The target was a BON domain-containing protein from unclassified Alphaproteobacteria, possibly a single domain of it: MRTDAEIIKNVKYILENDPGLDATHILVDVKNGIVTLTGTVHSSTAKWMAKEAVKHVSGVREIIEELQIAPVL

The starting binder was a nanobody of 125 residues: QVQLQESGGGLVQPGGSLRLSCAASGFKVSEHSVGWFRQAPGKEREFVAASDQKRGPTNYADSVKGRFTISTDNAKNTVYLQMNSLNSGDTAVYYCAAVKVIPQGEDYPPVRFYWGQGTQVTVSS

Predicted starting complex, target first:
Amino acid sequence: MRTDAEIIKNVKYILENDPGLDATHILVDVKNGIVTLTGTVHSSTAKWMAKEAVKHVSGVREIIEELQIAPVL
Amino acid sequence: QVQLQESGGGLVQPGGSLRLSCAASGFKVSEHSVGWFRQAPGKEREFVAASDQKRGPTNYADSVKGRFTISTDNAKNTVYLQMNSLNSGDTAVYYCAAVKVIPQGEDYPPVRFYWGQGTQVTVSS
Repeated sequence: MRTDAEIIKNVKYILENDPGLDATHILVDVKNGIVTLTGTVHSSTAKWMAKEAVKHVSGVREIIEELQIAPVL
Repeated sequence: QVQLQESGGGLVQPGGSLRLSCAASGFKVSEHSVGWFRQAPGKEREFVAASDQKRGPTNYADSVKGRFTISTDNAKNTVYLQMNSLNSGDTAVYYCAAVKVIPQGEDYPPVRFYWGQGTQVTVSS
């Protein structure tokens, strides 16, 4: 059984280590296996990629995605 | 070996319809997320629609809701995008993409993103 603290650690790891994704401005919160993603990404493609990567982390039951798109300047 | 091949693009009048196909090999579309994306010249590739038969409902970009429908044919291992009521803002190269879970590490199994070569959709006035 995974604790919320373990899930946060693993979610941050996979997001920070995905070579196709800039996770610098992604914030992660986990309560009862429900992952909430907030902050910013550069495109709707990156938003989809972030959600897809996270949903395979052990213990994740649901993802609430509230990411904003901030295009690269 | 994962391969994705889009087809069905072409030239269409405003208000018209097209159906795009994404033929997949090397994985089962019933077991993995597959999505459609598009890229107009000079713009970033944007999300259009995705299907994940195993984990959740289909999702659509707000700009295409009610006009586009994603569907699958598991026997043919193919994902479709039915595009109705097309307008000039839909002109783009359309790509399909798939997410494959690579045989795991324990807690965070790696995923790989695969992209097709794209099919051109042009809506002319």

The site was largely helical. The nanobody's framework lay against target Ser44, Thr45 and Trp48, while CDR1 and CDR2 met target Glu52 and Lys55. CDR3 stretched from target Trp48 past His56 to Asn10, Tyr13 and Ile14, reaching loop residues Arg2 and Ser58.

Nothing was measured in a laboratory: every structure and outcome was computed. Numbering is sequential along each chain rather than by an antibody scheme, and residues are the binder's unless marked as the target's.

## Variant 1

S33T/K54A/D107E changed CDR1's Ser33, hydrogen-bonded to target Glu52 and Lys55; CDR2's Lys54, which had no steady contact; and CDR3's Asp107, which formed a salt bridge with target Arg2 and a backbone hydrogen bond with target Ser58. Predicted binding held steady, and the starting sequence remained the working design. Thr33 merely rested against target Glu52, and Glu107 lost both links. New framework contacts with target Ser43 and Thr45 may have compensated.

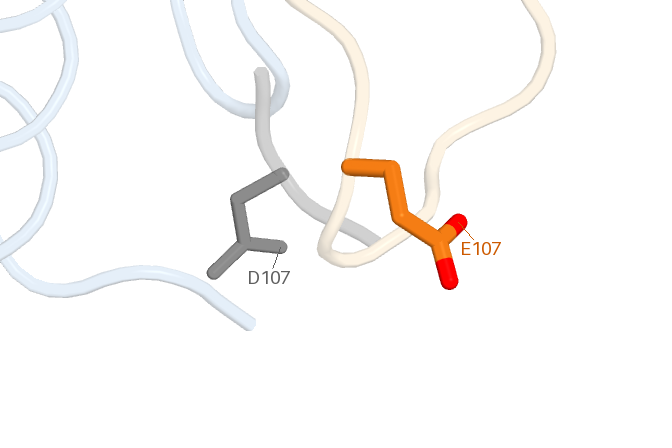
D107E, with the old binder laid onto the new pose and no target residue near enough to draw; close-ups show old side chains gray, new ones orange and target residues blue. Each close-up shows one of several predicted models, with close polar atoms joined by dashes; the text goes by what most predictions agree on, which may be fewer bonds.

## Variant 2

S33G/Y108W/F113V altered Ser33 and two CDR3 aromatics: Tyr108, against target Asn10, Tyr13 and Ile14, and Phe113, against target Trp48, Met49 and Glu52. Modelled binding deteriorated sharply. No reliable complex emerged, perhaps partly because valine could not cover the surface that a phenyl ring had.

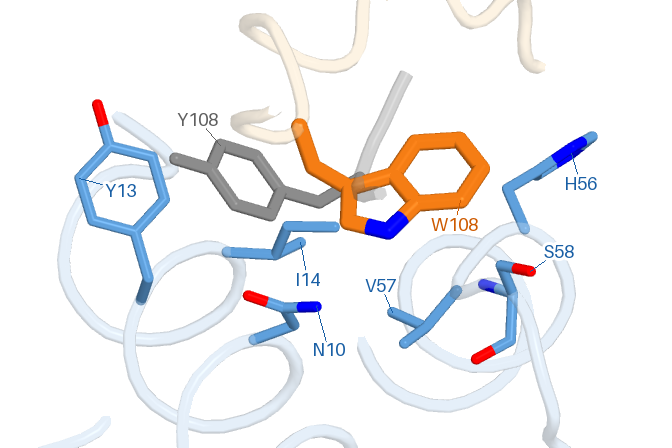
Y108W beside target Asn10, Tyr13 and Ile14.

## Variant 3

G35L/D52M/D107S replaced Gly35, a CDR1 residue without steady contact, along with Asp107 and CDR2's Asp52, which paired with target Lys55 near the like-charged target Glu52. The complex was predicted to form far less readily. Its geometry was uncertain; losing two salt bridges or crowding position 35 could explain the drop.

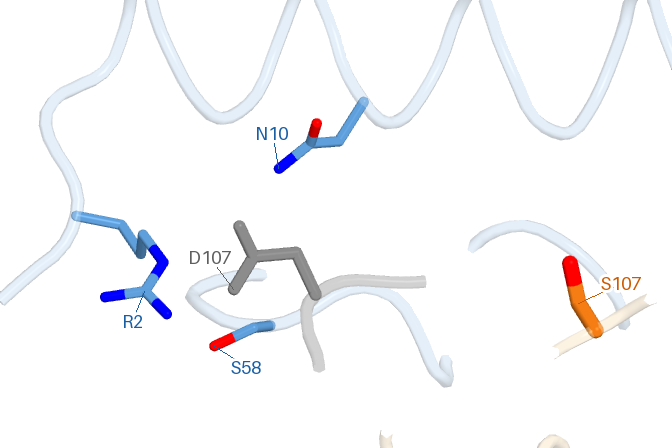
D107S laid onto the earlier pose, near target Arg2, Asn10 and Ser58.

## Variant 4

V101P/D107E/P109G changed Asp107 and two CDR3 residues lying against target His56, Val101 and Pro109. With these installed, the model gave an equivalent binder, which was not carried forward. Pro101 still met target His56 and Glu107 kept the salt bridge. Gly109 only grazed the surface, but Pro110 gained target Ile14, possibly offsetting that loss.

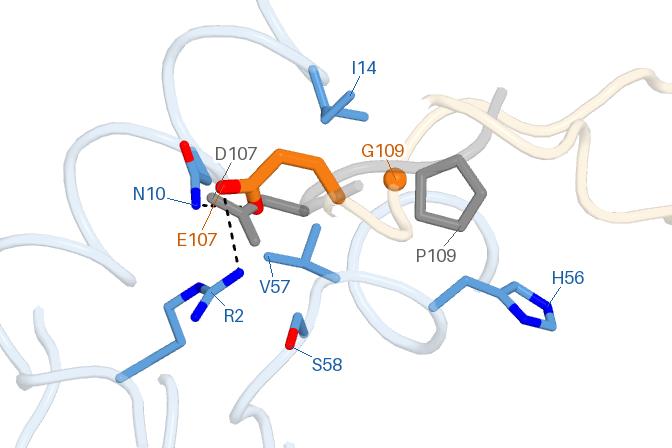
D107E and P109G near target Arg2, Ile14 and His56.

## Variant 5

A50T/R55Y/F113R replaced Phe113 and two CDR2 residues: Ala50, against target Trp48, and Arg55, which lay along target Lys55 and hydrogen-bonded to its backbone. Predicted binding dropped. Thr50 hydrogen-bonded to target Trp48, and Tyr55 met target Lys55 and His56. Arg113 gained a salt bridge with target Asp18 but left target Trp48 and Glu52. The new polar links apparently did not repay the lost contacts.

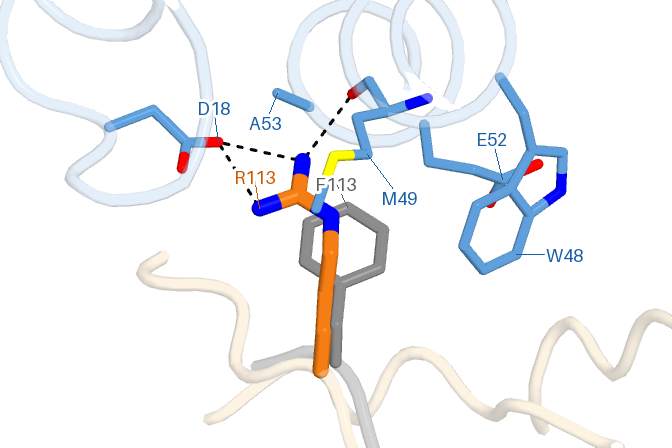
F113R among target Asp18, Trp48 and Met49.

## Variant 6

A97T/V99T/F113V changed three CDR3 residues that all touched target Trp48. The computed result was much poorer binding, with no dependable pose. Two added hydroxyls and a missing ring probably suited the broad, largely nonpolar indole badly.

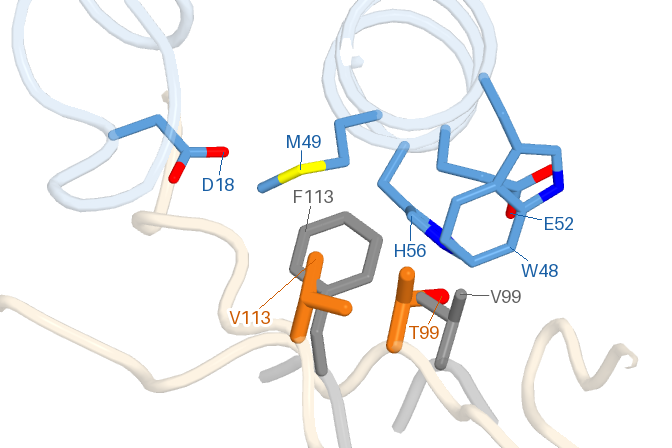
F113V and V99T near target Trp48, Met49 and Glu52.

## Variant 7

S33I/A97E/F113Y replaced the hydrogen-bonding Ser33, together with Ala97 and Phe113 beside target Trp48. The modelled complex formed much less readily and could not be placed with confidence. Burying a carboxylate at position 97 was a plausible cost, though the other mutations may have contributed.

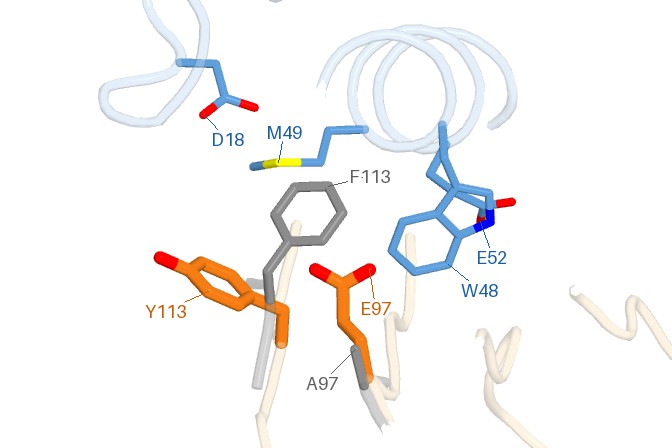
F113Y and A97E laid onto the earlier pose, near target Trp48, Met49 and Glu52.

## Variant 8

R55M/A97P/D107S changed the residues facing target Lys55, Trp48 and Arg2, respectively. The variant was predicted to be a far inferior binder, and no trustworthy structure resulted. Two polar links were removed, and proline may have distorted the strand leading into CDR3.

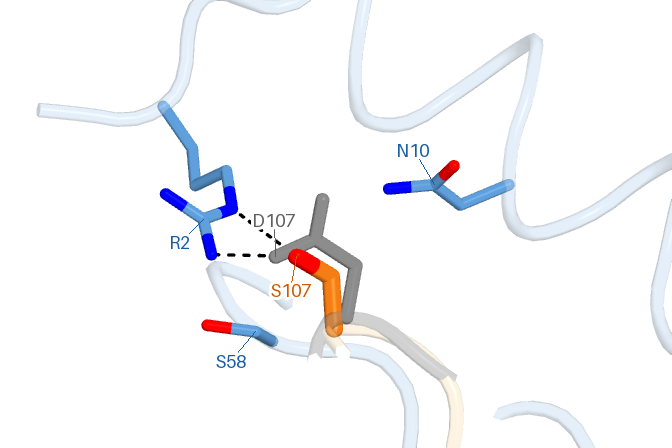
D107S near target Arg2, Asn10 and Ser58.

## Variant 9

S33I/D52A/D107L put nonpolar side chains at three positions that had engaged target Glu52, Lys55 and Arg2. Binding fell steeply in the model, leaving no credible pose. Those charged target residues presumably lost their polar partners without gaining useful packing.

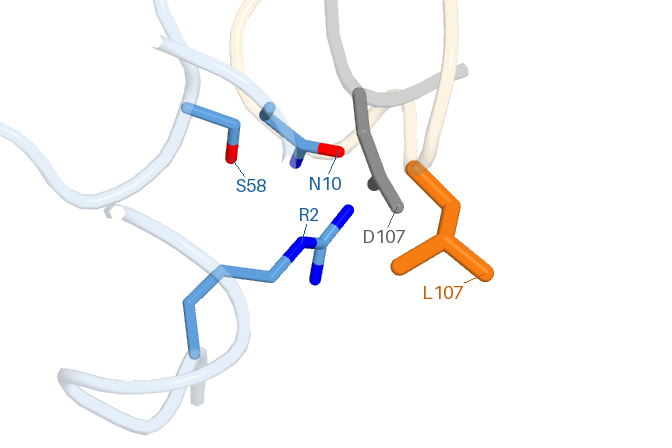
D107L near target Arg2, Asn10 and Ser58.

## Variant 10

Q104A/D107E/P110L lengthened Asp107, the partner of target Arg2, and replaced two CDR3 residues without steady contacts. Predicted binding was essentially unchanged, so the starting design stayed. Ala104 and Leu110 found no partners, and Glu107 only brushed target Arg2 and Asn10. As in variant 1, added framework contacts may have made up for the salt bridge.

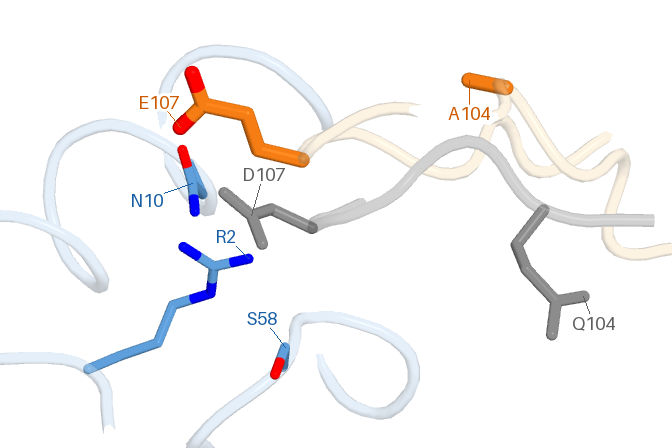
D107E and Q104A, with target Arg2, Asn10 and Ser58.

## Variant 11

A97G/Y108W/F113L trimmed Ala97 and Phe113, both on target Trp48, and enlarged Tyr108 at the patch around target Tyr13. The complex was computed to form less readily. Gly97 scarcely reached target Trp48, and Leu113 held target Trp48 and Met49 but lost Glu52. Trp108 hydrogen-bonded to target Asn10 while leaving Tyr13 and Ile14. Thinner packing at both patches was the likely cause.

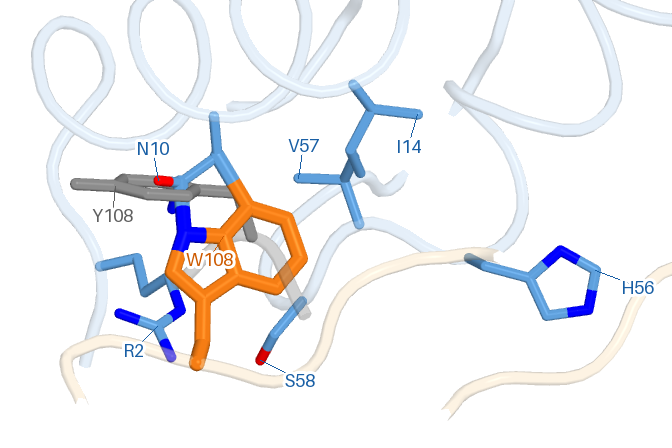
Y108W, with the old binder laid onto the new pose, near target Asn10, Ile14 and His56.

## Variant 12

P57T/P109G/P110L removed three prolines, one in CDR2 and two in CDR3; only Pro109 had a steady contact, with target His56. The result was a superior binder by prediction, and it became the working design. Gly109 made a backbone hydrogen bond with target His56, Glu106 and Asp107 hydrogen-bonded with target Ser58, and Leu110 grazed target Ile14. Thr57 stayed clear. Neither CDR3 mutation had brought a gain in its earlier combination, so freeing both positions may have let the loop settle closer.

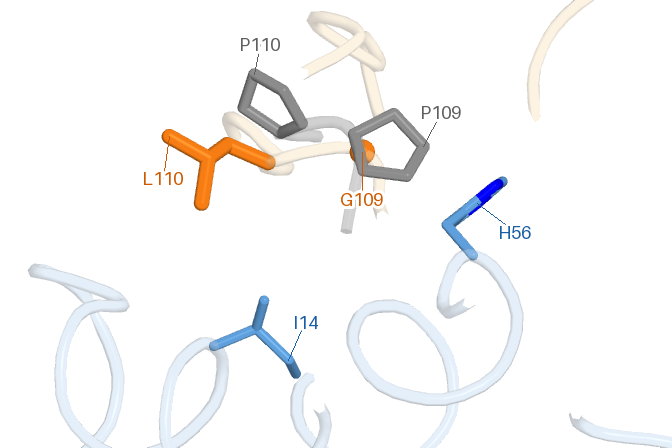
P109G and P110L beside target Ile14 and His56.

## Variant 13

A50I/R55K/Y108I changed Ala50 on target Trp48, Arg55 on target Lys55, and Tyr108, which now touched target Val57 as well as Asn10, Tyr13 and Ile14. Predicted binding dropped sharply. Ile108 kept only target Asn10 and Tyr13, and the binder's Lys55 lost the hydrogen bond that arginine had made. Ile50 still met target Trp48, but its bulk may have shifted the neighbors, since Phe47 lost its packing against target Ser44.

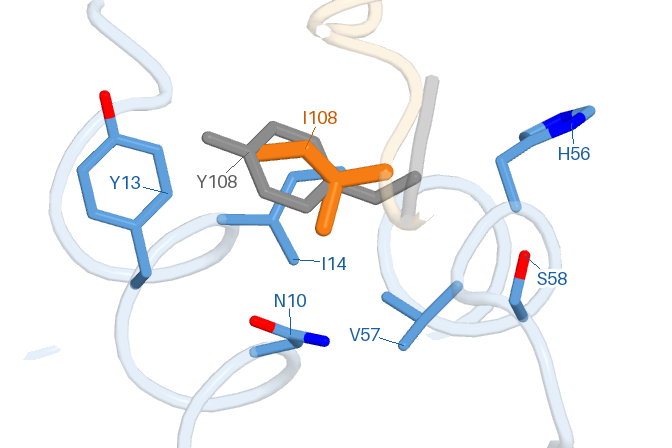
Y108I near target Asn10, Tyr13 and Ile14.

## Variant 14

S33A/V101A/Y108I removed Ser33's hydrogen bonds to target Glu52 and Lys55, shortened Val101 at target His56, and again replaced Tyr108. Modelled binding improved, making this the working design. Both alanines made only glancing contact, and Ile108 again met target Asn10 and Tyr13. Smaller side chains seemingly let CDR3 repack: Val99 reached target His56, Leu110 target Tyr13, and Val111 target Ile14. This suggested that variant 13 had suffered mainly from its CDR2 mutations.

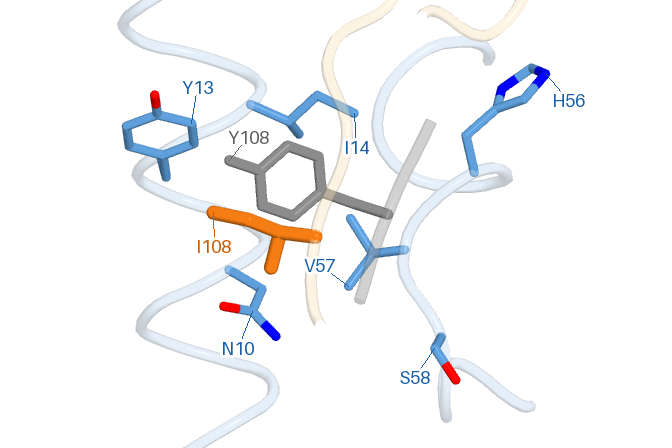
Y108I with target Asn10, Tyr13 and His56.

## Variant 15

V99P/G105Y/L110F changed three CDR3 residues: Val99, against target Glu52 and His56; Gly105, without steady contact; and Leu110, against target Tyr13. The complex was predicted to form more readily, and all three mutations were carried forward. Phe110 spanned target Asn10, Tyr13 and Ile14, the patch once held by Tyr108, while Ile108 gained a backbone hydrogen bond with target Ser58. Pro99 kept target His56, and Tyr105 had no steady partner. The ring's wider coverage was a likely contributor, though it was not tested alone.

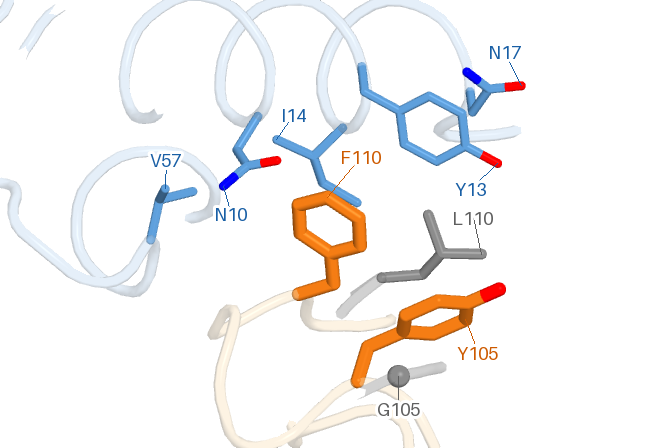
L110F and G105Y, with target Asn10, Tyr13 and Ile14.

## Variant 16

G35I/G109L/V111T enlarged Gly35, which grazed target Trp48, and Gly109, which skimmed target Ala53 and His56 through Ser58. It also added a hydroxyl at Val111, against target Ala53 and His56. The model gave a far inferior binder with no convincing pose. The glycines may have left little room for branched side chains.

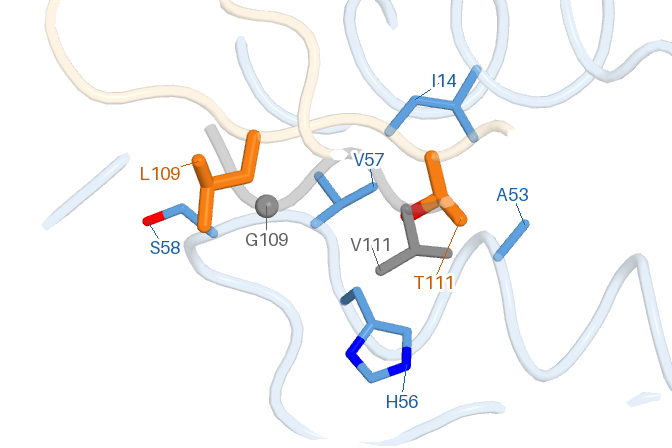
G109L and V111T near target Ala53, His56 and Val57.

## Variant 17

R55E/G109Y/F110M reversed the charge of Arg55 beside target Lys55, enlarged Gly109 near target His56, and replaced Phe110 on the patch around target Tyr13. Predicted binding fell greatly, although Glu55 and Asp52 both formed salt bridges with target Lys55. Tyr109 made little contact, Met110 met only target Tyr13 and Asn17, and Ile108 lost its bond to target Ser58. A displaced CDR3 probably outweighed the charge pairing.

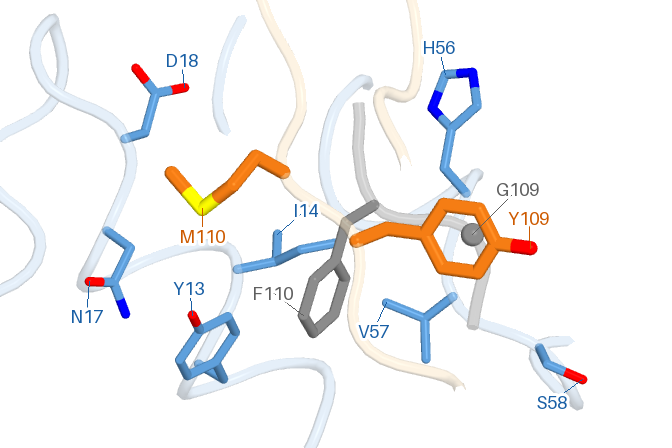
F110M and G109Y near target Tyr13, Ile14 and Asn17.

## Variant 18

D107E/I108Y/F110L changed Asp107, paired with target Arg2; Ile108, at target Asn10 and Ser58; and Phe110, across target Asn10, Tyr13 and Ile14. Computed binding stayed level, and the working design was retained. Glu107 kept the salt bridge, Tyr108 turned to target Arg2 while holding Ser58, and Leu110 still covered target Tyr13 and Ile14. A new backbone bond from Gly109 to target Val57 may have balanced the smaller side chain at 110.

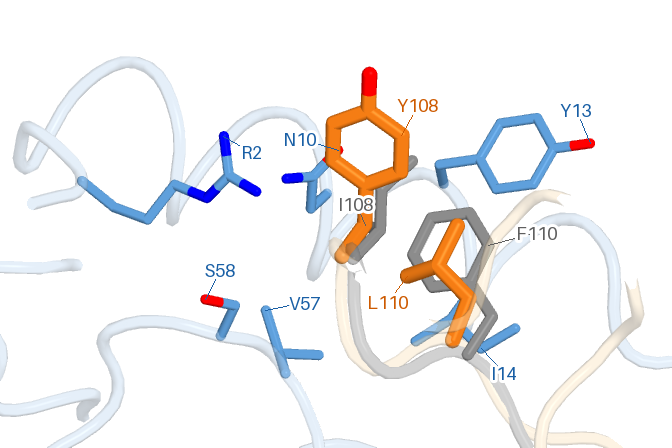
I108Y and F110L near target Arg2, Tyr13 and Ile14.

## What the predictions favor

The best design was variant 15, which carried S33A/P57T/V99P/V101A/G105Y/Y108I/P109G/P110F. It had a confidently modelled interface and far better predicted binding than the start.

Its sequence was: QVQLQESGGGLVQPGGSLRLSCAASGFKVSEHAVGWFRQAPGKEREFVAASDQKRGTTNYADSVKGRFTISTDNAKNTVYLQMNSLNSGDTAVYYCAAPKAIPQYEDIGFVRFYWGQGTQVTVSS

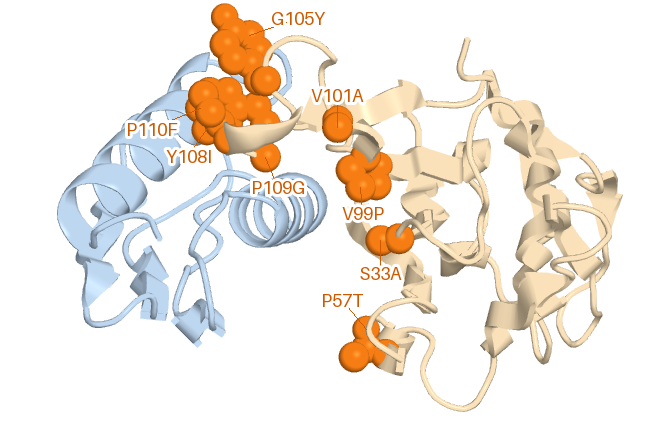
The final complex, with the target pale blue, the binder pale orange and side chains that differ from the start as orange spheres.

Because mutations always came in threes, individual preferences remain inferences. The predictions favor nonpolar cover around target Trp48 from Phe37, Phe47, a small Ala50 and Phe113, with Trp115 on target Thr45 and framework hydrogen bonds to target Ser44 and Thr45. Every variant that altered position 50 or 113 fared worse.

In CDR3, they favor Pro99 and Val111 against target His56, phenylalanine or leucine at 110 over target Tyr13 and Ile14, and glycine at 109, with the neighboring backbone bonded to target Ser58. Position 108 accepted isoleucine or tyrosine. An acidic residue at 107 suited target Arg2, although the salt bridge itself could lapse without a net penalty. Arg55 was best left beside target Lys55, whereas Ser33's hydrogen bonds were dispensable.

The predictions argue against bulk at 35 and 109, against replacing Ala97, and against trading nonpolar packing or backbone pairing for an extra salt bridge.